The target is a glyoxalase from Vibrio, shown here as a sequence that may be one domain of the protein. The binder is a nanobody, a single antibody domain that reaches its target mainly through three loops, CDR1, CDR2 and CDR3. Both chains are numbered sequentially from their first residue shown.

Target sequence: MTPSTKGVHHIGLTVSRLEESAKFFTGVLGWKEVKRNPDYPAIFVSDGTVMLTLWSTKTDSPTEFDRKANVGLHHLALLIETEELLVSLHERLKEEGVLIEFEPELVREGPAKHLMCYDPSGIRIEFFWAGV

Starting nanobody: QVQLVESGGGLVQPGGSLRLSCAASGIDISLFVLGWYRQAPGKQRELVARSANERFTIYADSVKGRFTISRDNDKSTVYLQMNSLKPEDTAVYYCNIRGWDSETLLRIDSWGQGTQVTVSS

Folding the sequences together gives this model.
């Protein structure tokens, strides 16, 4: 039996700093802006493979991202094509002042490697190289 | 709807140069991630270059310093400048365009038919 789904079409994220979060994806990760909804507001971004839809919080005092207390997203893992790209991304994250939880390291015994950081809205993002 | 046509391939001596072109129709390439891939006989297709813009461009290690991807958005054309060509660069070269249509939200992952590059004396 074939699964009823073909992977992820998009992921919707509520963000507290809409423009800054969108700029993290476009300016640091090299993603493209797909569209904007000025009324919500919302900004859609993509790397050509996956799309994220970023939706502004609708309150002045939003509940912060908390992977241990809030039911929802624990982290978002994005695939990195090569080890060299993971290393160069790490350097770019440092240059841009991104909050890095941990630097590139082996996943268990490897060969895969990953790093973990936060977007401007505090959403936890992993970059994962699968070791091939 | 989206159509990609590669050209500029051919036979060239080692050390020579070629410039591949990929004419795109039906899209605004400024909104997309652009790429060149190649496939030698009996091998899997491999990445040569991928670019979202000048700042976010990657190359396979085997071609760094010799190949340059570029685009002309007004002409809807993607280029691959290939210098210092080697016999191991012999392959069919394909252009690829990836992204999302902003009106339909359909994912676009389009490939051309390919152009042959042969490097031999």
């Amino acid at each position: 039996m074939t699964p009823s789904t073909k992977g992820v079409h998009h992921i919707g994220l509520t963000v507290s700093r809409l423009e800054e979060s969108a700029k993290f994806f476009t300016g640091v990760l090299g993603w493209k802006e797909v569209k904007r909804n000025p009324d919500y507001p919302a900004i859609f971004v993509s790397d050509g493979t996956v799309m994220l839809t970023l939706w502004s919080t609708k309150t002045d005092s939003p509940t912060e991202f908390d992977r241990k207390a809030n039911v929802g997203l624990h982290h978002l893992a994005l695939l990195i094509e090569t080890e060299e790209l993971l290393v160069s991304l790490h350097e770019r994250l440092k240059e841009e002042g991104v909050l890095i939880e941990f630097e590139p390291e082996l996943v268990r015994e490897g060969p895969a490697k990953h790093l973990m950081c936060y977007d401007p809205s505090g959403i936890r993002i992993e970059f994962f190289w699968a070791g091939v | 709807q989206v159509q990609l046509v590669e050209s500029g391939g051919g036979l060239v001596q080692p050390g020579g140069s070629l410039r591949l072109s990929c004419a795109a129709s039906g899209i605004d390439i400024s909104l997309f991630v652009l790429g060149w891939y190649r496939q030698a006989p009996g091998k899997q297709r491999e990445l040569v270059a991928r670019s979202a813009n000048e700042r976010f461009t990657i190359y396979a290690d085997s071609v760094k310093g010799r190949f340059t991807i570029s685009r002309d958005n007004d002409k809807s054309t993607v280029y691959l400048q290939m210098n210092s060509l080697k016999p191991e660069d012999t392959a069919v070269y394909y252009c690829n365009i990836r992204g999302w249509d902003s009106e339909t939200l359909l994912r676009i992952d389009s490939w051309g038919q390919g152009t042959q590059v042969t490097v031999s004396s």

In the starting model, the nanobody sits across a helix and a neighboring sheet of the target. CDR2 covers the helix: binder Phe56 lies over target Gly27, Val28, Leu29, Gly30 and Arg92, while binder Ile58 rests on target Leu85. Binder Arg50 and Arg55 form salt bridges with target Glu81 and Glu96. CDR3 covers the sheet, where binder Trp100 nestles among target His9, Val34, Ser46, Val50 and Met51 and hydrogen-bonds to Ser46. Binder Leu105 sits nearby on target Phe44 and Met51. CDR1 is more lightly engaged, mostly around target Lys32.

Structures and binding outcomes alike are computational predictions: a structure prediction model judged each interface, and nothing was measured in the lab. Each design is compared with the baseline, the most favored design so far.

## Design 1: F32G, F56R, S102Y

The edits touch all three loops. In the baseline, binder Phe32 in CDR1 grazes target Lys32, Phe56 in CDR2 covers the Gly27–Gly30 stretch and Arg92, and Ser102 in CDR3 rests on target Val34.

The combination is strongly disfavored by the calculation, and the baseline stays as it is. The model does not settle on a placement for this variant, so its new contacts cannot be read. One plausible factor is F56R, which puts a positive charge where an aromatic ring lay beside target Arg92, but the three edits are not separated.

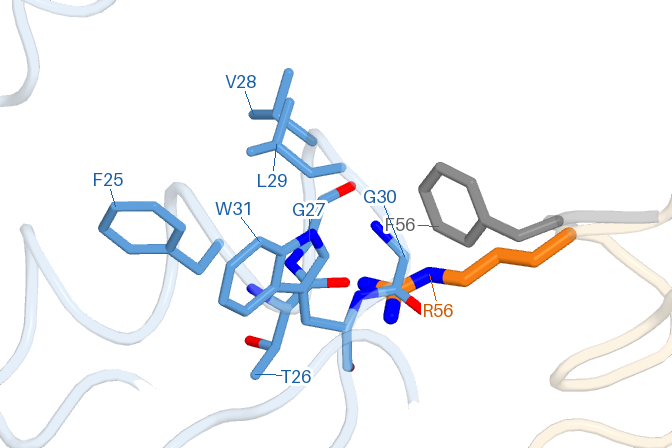
F56R laid onto the earlier design's pose, with target residues Phe25 to Trp31 drawn; the old side chain is gray, the new one orange and the target blue. Throughout, dashed lines are the polar contacts of just the one model drawn; the text counts only contacts that most of the models share.

## Design 2: L31K, S102A

Binder Leu31 in CDR1 has only a glancing contact with target Lys32. Binder Ser102 in CDR3 rests on target Val34.

Predicted affinity increases, and both edits enter the baseline. Lys31 still only grazes target Lys32. Ala102 keeps its place on Val34, and its backbone now hydrogen-bonds to target Lys35. A small, nonpolar side chain probably suits the spot beside Val34, though the gain belongs to the pair and cannot be assigned to either edit.

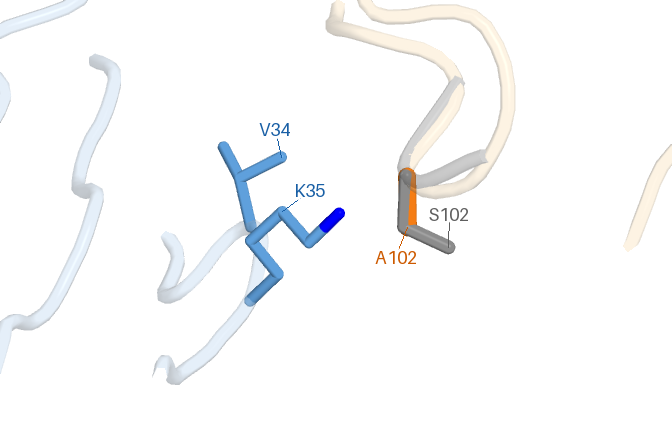
S102A in CDR3, with target residues Val34 and Lys35.

## Design 3: K31R, F32W, R98K

Two edits fall in CDR1, where binder Lys31 and Phe32 both lightly touch target Lys32. The third is in CDR3, where binder Arg98 lies against target Gly48.

This set is predicted to impair binding, so none of it is kept. Arg31 gains a side-chain hydrogen bond to the backbone of target Glu33, Trp32 still only brushes Lys32, and Lys98 stays against Gly48. Nothing in these contacts accounts for the fall.

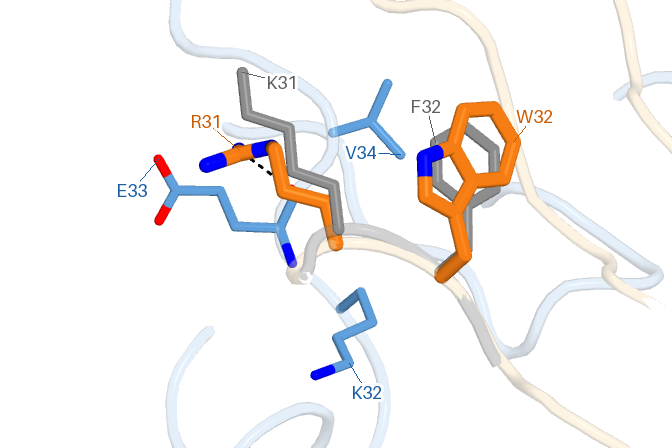
K31R and F32W in CDR1, near target residues Lys32, Glu33 and Val34.

## Design 4: V33F

This single edit is in CDR1. Binder Val33 makes slight contact with target Asp47 and little else.

Computed binding goes up, and Phe33 joins the baseline. The new ring lies against target Trp31, Lys32, Ser46, Asp47 and Gly48, turning a lightly used position into a broad contact. The likely reason is size: an aromatic ring can cover a surface that valine is too short to reach. Since nothing else changes, the gain can be assigned to this edit.

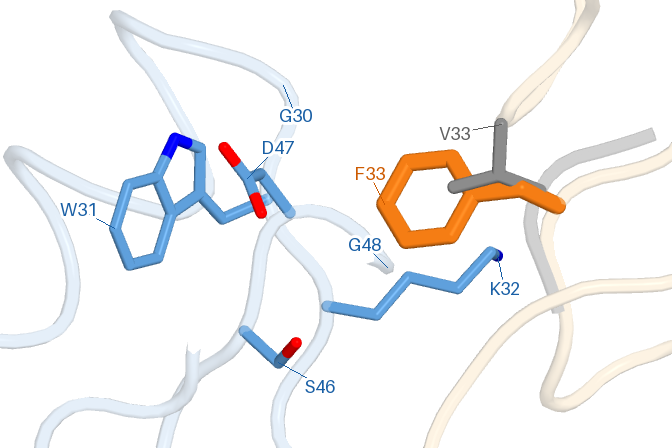
V33F in CDR1, surrounded by target residues Gly30, Trp31, Lys32, Ser46, Asp47 and Gly48.

## Design 5: R50S, G99D

Binder Arg50 in CDR2 holds a salt bridge with target Glu81. Binder Gly99 in CDR3 just touches target Gly48.

Predicted affinity falls sharply, and the baseline is unchanged. Asp99 does form a salt bridge with target Lys32, but Ser50 has no lasting contact. Elsewhere, the backbone hydrogen bond from binder Ala52 to Lys32 disappears, as does the one from the Arg107 side chain to the backbone of Gly48. One salt bridge replaces another, so charge pairing alone probably does not decide the result; the wider loss of contacts may matter more.

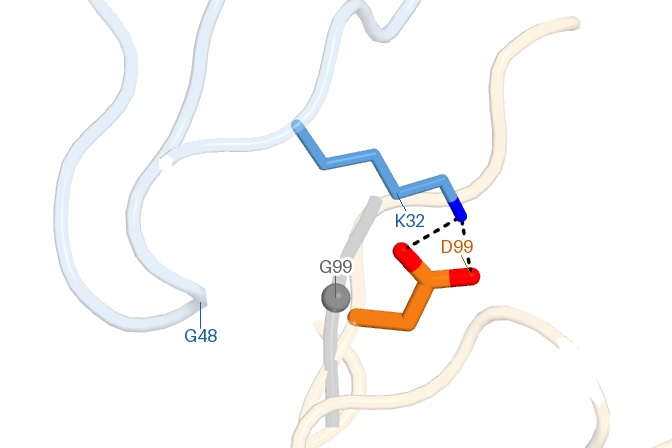
G99D in CDR3, with target residues Lys32 and Gly48.

## Design 6: K31R, R98A, L105Y

Binder Lys31 grazes target Lys32, and binder Arg98 lies on target Gly48. Binder Leu105 in CDR3 sits on target Phe44 and Met51, with its backbone hydrogen-bonded to His9.

The trio is strongly disfavored by the calculation and is set aside. Arg31 hydrogen-bonds through its side chain to the backbone of target Val34, while Ala98 loses steady contact. Tyr105 keeps the backbone bond to His9 and gains a hydrogen bond to Lys35, but it no longer rests on Met51. A bulkier, more polar side chain may fit this greasy patch less well than leucine, though the edits are not tested apart.

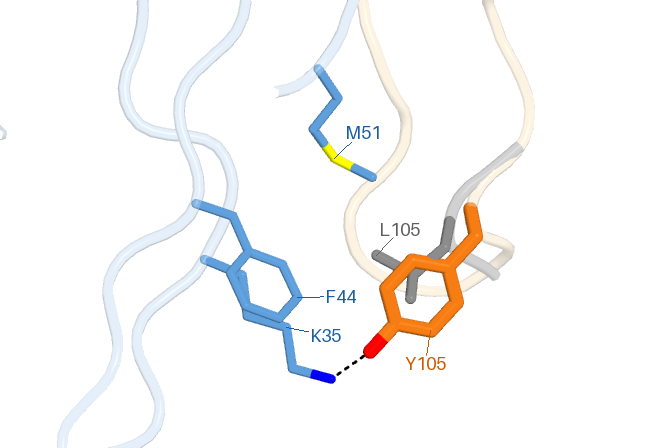
L105Y in CDR3, beside target residues Lys35, Phe44 and Met51.

## Design 7: F32Y

This edit adds a hydroxyl group to the ring of binder Phe32 in CDR1, which only skims target Lys32.

Predicted affinity is essentially unchanged, and the baseline keeps phenylalanine. Tyr32 makes the same slight contact with Lys32. A side chain this lightly engaged probably has little influence when its shape is nearly preserved.

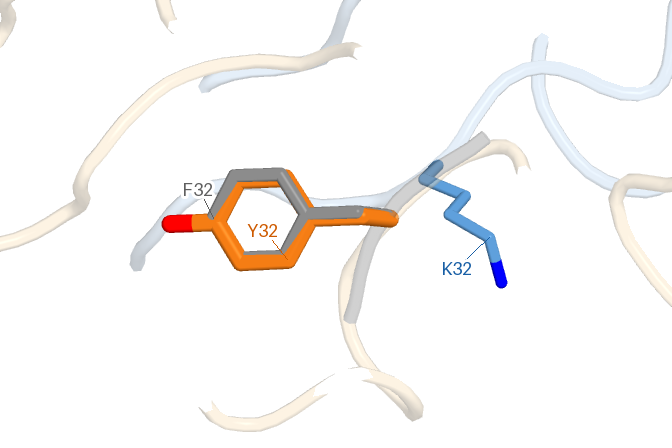
F32Y in CDR1, near target residue Lys32.

## Design 8: F33Y, W100F

Both edits swap one aromatic side chain for another. Binder Phe33 lies across target Trp31, Lys32, Ser46, Asp47 and Gly48. Binder Trp100 sits among His9, Val34, Ser46, Val50 and Met51 and hydrogen-bonds to Ser46.

Together they are predicted to impair binding, and neither is carried forward. Tyr33 gains side-chain hydrogen bonds to the backbone of several target residues from Gly30 to Ser46. Phe100 gives up the bond to Ser46 but reaches Thr49, and binder Arg107 loses its bond to the backbone of Gly48. The added hydrogen bonds evidently do not secure a gain, and the contacts do not show which edit is responsible.

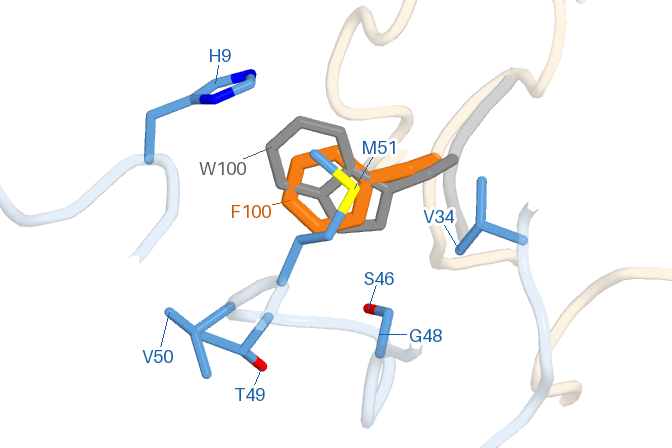
W100F in CDR3, among target residues His9, Val34, Ser46, Gly48, Thr49, Val50 and Met51.

## Design 9: W100Y

Here binder Trp100 is changed alone, from the same position among His9, Val34, Ser46, Val50 and Met51, with its bond to Ser46.

The calculation sees practically no difference, so tryptophan remains in the baseline. Tyr100 holds the same neighbors, adds Thr49, and exchanges the bond to Ser46 for side-chain hydrogen bonds to the backbone of His9 and Thr49. The two aromatic residues probably balance out, each filling the site and each finding polar partners.

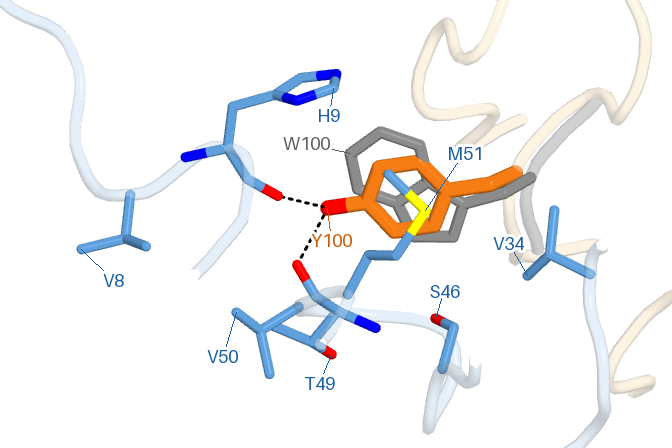
W100Y in CDR3, with target residues Val8, His9, Val34, Ser46, Thr49, Val50 and Met51.

## Design 10: R98A, W100F, L106V

All three edits are in CDR3. Binder Arg98 lies against target Gly48, Trp100 fills the site around Val34 and Met51, and Leu106 has no lasting contact with the target.

The set is favored by the calculation, and all three edits enter the baseline. Ala98 now only skims Gly48, and Val106 still stands clear of the target. Phe100 keeps the old neighbors and adds Thr49, without the bond to Ser46. The salt bridge from binder Arg55 to Glu96 is also lost. A purely nonpolar ring may suit this largely greasy site, but the gain belongs to the group.

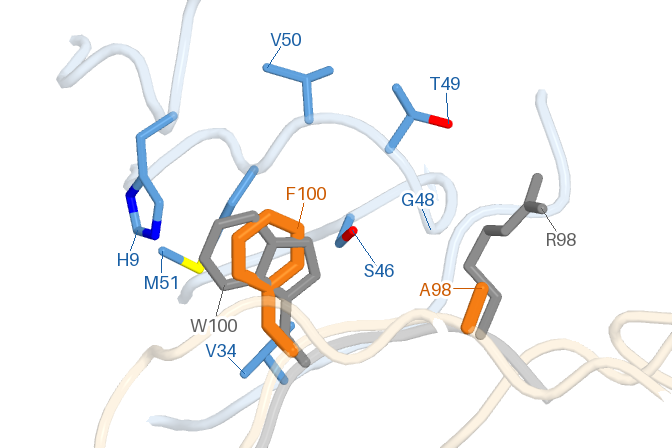
W100F and R98A in CDR3, with target residues His9, Val34, Ser46, Gly48, Thr49, Val50 and Met51.

## Design 11: R50F, A102M

In the current baseline, the side chain of binder Arg50 hydrogen-bonds to the backbone of target Asp47. Binder Ala102 rests on Val34, and its backbone bonds to Lys35.

Computed binding goes down by a large margin, and the baseline holds. The model finds no reliable placement, so there are no new contacts to interpret. Phenylalanine cannot replace arginine's charge, and methionine is much larger than alanine; either change could be at fault.

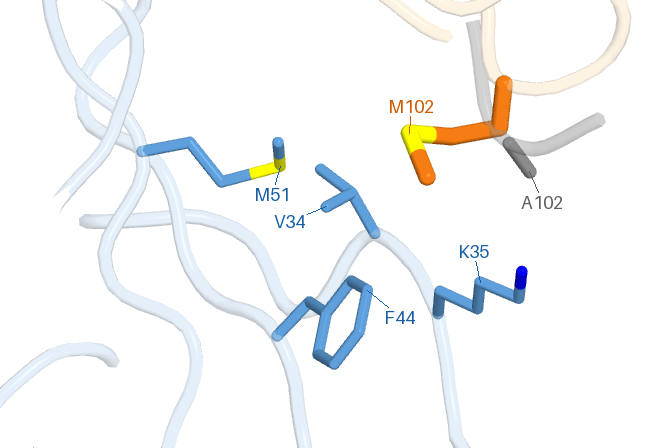
A102M in CDR3, near target residues Val34, Lys35, Phe44 and Met51.

## Design 12: F56H

This edit tests binder Phe56 in CDR2 by itself. Its ring covers target Gly27, Val28, Leu29, Gly30 and Arg92.

Predicted affinity decreases, and phenylalanine stays. His56 touches only Gly27 and Gly30, losing Val28, Leu29 and Arg92. The smaller, more polar ring probably gives this helix end less nonpolar cover.

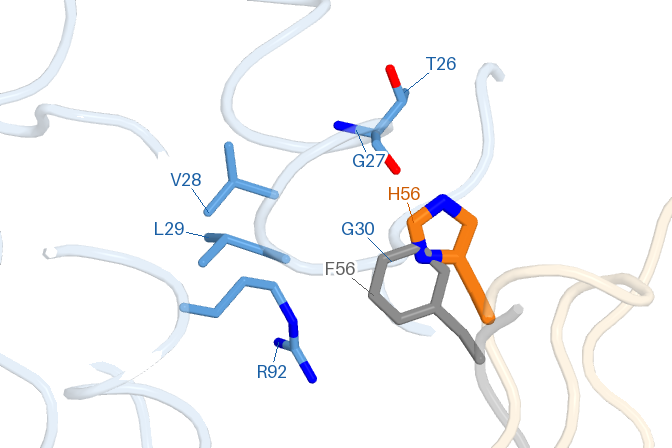
F56H in CDR2, over target residues Thr26, Gly27, Val28, Leu29, Gly30 and Arg92.

## Design 13: F33D, G99L

Binder Phe33 spreads over target Trp31, Lys32, Ser46, Asp47 and Gly48. Binder Gly99 has a slight contact with Gly48.

The pair is strongly disfavored by the calculation, leaving the baseline intact. Again the predicted placement is too uncertain to read contacts from. F33D removes the aromatic ring and brings a negative charge towards target Asp47, which is a likely source of trouble, although G99L may contribute.

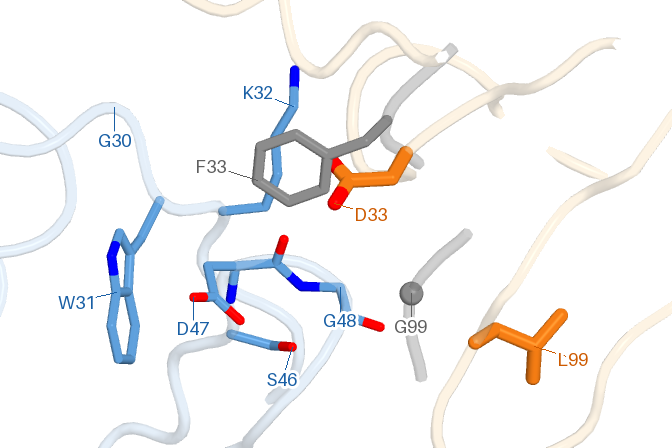
F33D and G99L, with target residues Gly30, Trp31, Lys32, Ser46, Asp47 and Gly48.

## Design 14: F56L, A98S, F100Y

Binder Phe56 covers the helix end, Ala98 skims target Gly48, and Phe100 occupies the site formed by His9, Val34, Ser46, Thr49, Val50 and Met51.

Predicted affinity drops steeply, and all three edits are dropped. Leu56 touches only Gly30. Ser98 rests on Gly48, and Tyr100 keeps every neighbor of Phe100 while adding side-chain hydrogen bonds to the backbone of His9, Thr49 and Met51. The shrunken contact at position 56 is the clearest loss, so the missing aromatic ring there probably contributes.

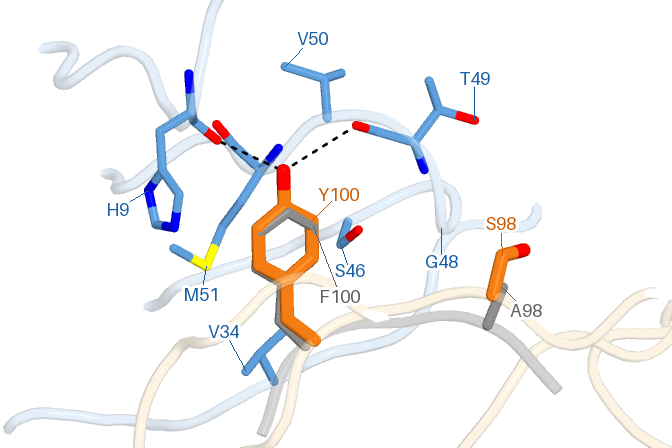
F100Y and A98S in CDR3, with target residues His9, Val34, Ser46, Gly48, Thr49, Val50 and Met51.

## Design 15: R50Q, F100W

Binder Arg50 reaches the backbone of target Asp47 through its side chain. Binder Phe100 fills the CDR3 site and touches Thr49.

This pairing is predicted to impair binding, and the baseline does not move. Gln50 has no lasting contact. Trp100 regains the hydrogen bond to Ser46 but loses Thr49, and the salt bridge between binder Arg55 and Glu96 returns. Losing arginine's charge and length at position 50 may outweigh these gains, though the edits are not isolated.

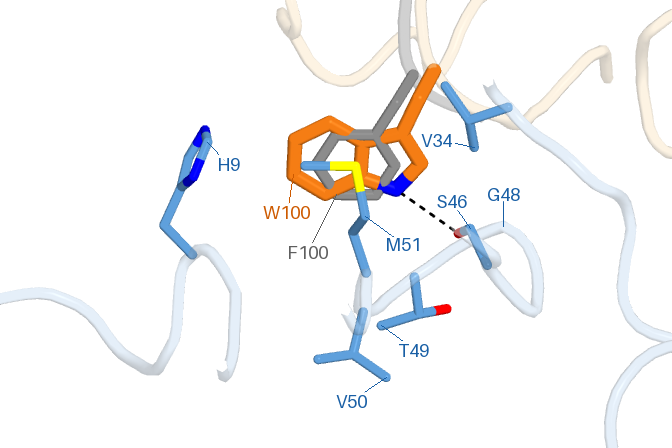
F100W in CDR3, with target residues His9, Val34, Ser46, Gly48, Thr49, Val50 and Met51.

## Design 16: F33Y, A52L

Binder Phe33 lies over the Trp31–Lys32 and Ser46–Gly48 stretches. Binder Ala52 in CDR2 forms a backbone hydrogen bond to target Lys32.

Computed binding falls heavily, and neither edit is kept. Tyr33 gains side-chain bonds to the backbone of Gly30, Lys32 and Ser46. Leu52 rests on Lys32, but the backbone bond is gone, and binder Phe56 loses Arg92. Leucine's extra bulk may disturb the close approach that alanine allows, though F33Y could share the blame.

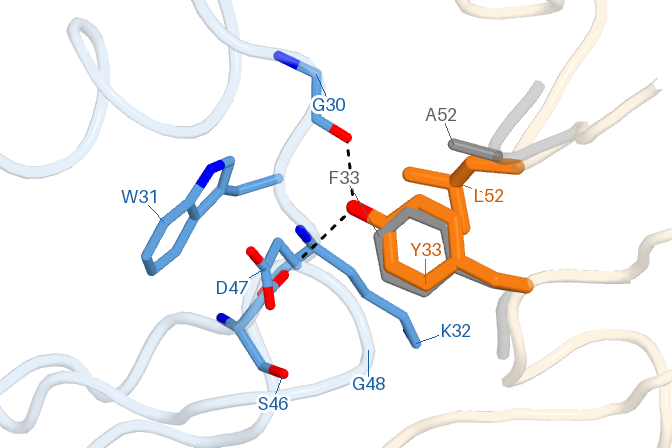
F33Y and A52L, with target residues Gly30, Trp31, Lys32, Ser46, Asp47 and Gly48.

## The resulting design

The last baseline is the overall best: the starting nanobody with L31K, V33F, R98A, W100F, S102A and L106V. The calculation favors it strongly over the start.

Final nanobody: QVQLVESGGGLVQPGGSLRLSCAASGIDISKFFLGWYRQAPGKQRELVARSANERFTIYADSVKGRFTISRDNDKSTVYLQMNSLKPEDTAVYYCNIAGFDAETLVRIDSWGQGTQVTVSS

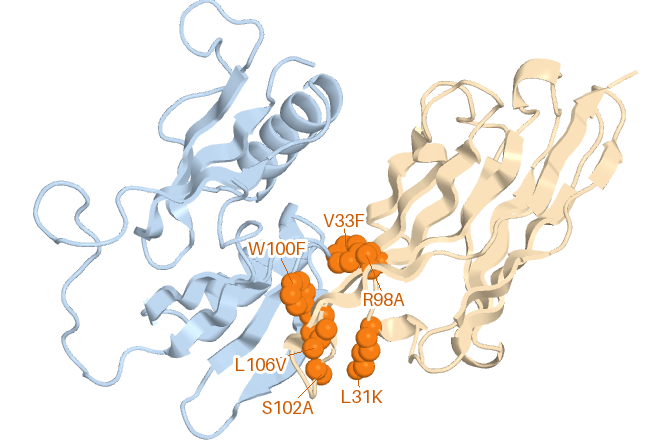
The whole final complex, with the target pale blue, the binder pale orange and the side chains that differ from the start shown as orange spheres.

## What this target wants from a binder

The predictions favor a broad nonpolar contact, supported by a few well-placed polar ones. The clearest lessons come from single edits. Position 33 wants a large aromatic side chain over target Trp31, Lys32 and the Ser46–Gly48 stretch; phenylalanine is favored over valine. Tyrosine and aspartate appear there only in disfavored combinations. Position 56 wants phenylalanine over the helix end, since histidine alone lowers predicted affinity, and arginine and leucine occur only in sets that fare much worse.

Position 100 wants an aromatic ring among Val34, Val50 and Met51. Tryptophan and tyrosine are predicted to be equivalent when swapped alone. Phenylalanine is in the final design, but its own contribution is unproven, because it appears in both a favored and a disfavored set.

Other lessons are more tentative. Arginine at position 50 looks worth keeping: serine, phenylalanine and glutamine all appear in losing combinations. Small residues seem to suit positions 52 and 102, near Lys32 and Val34, and leucine at position 105 keeps its nonpolar contact with Phe44 and Met51. Position 98 tolerates alanine in the final design, and position 32 accepts either phenylalanine or tyrosine.

What the predictions advise against is giving up nonpolar cover at positions 33 and 56, or counting on extra hydrogen bonds to make up for a poor fit. Several disfavored designs gain such bonds and still fall behind.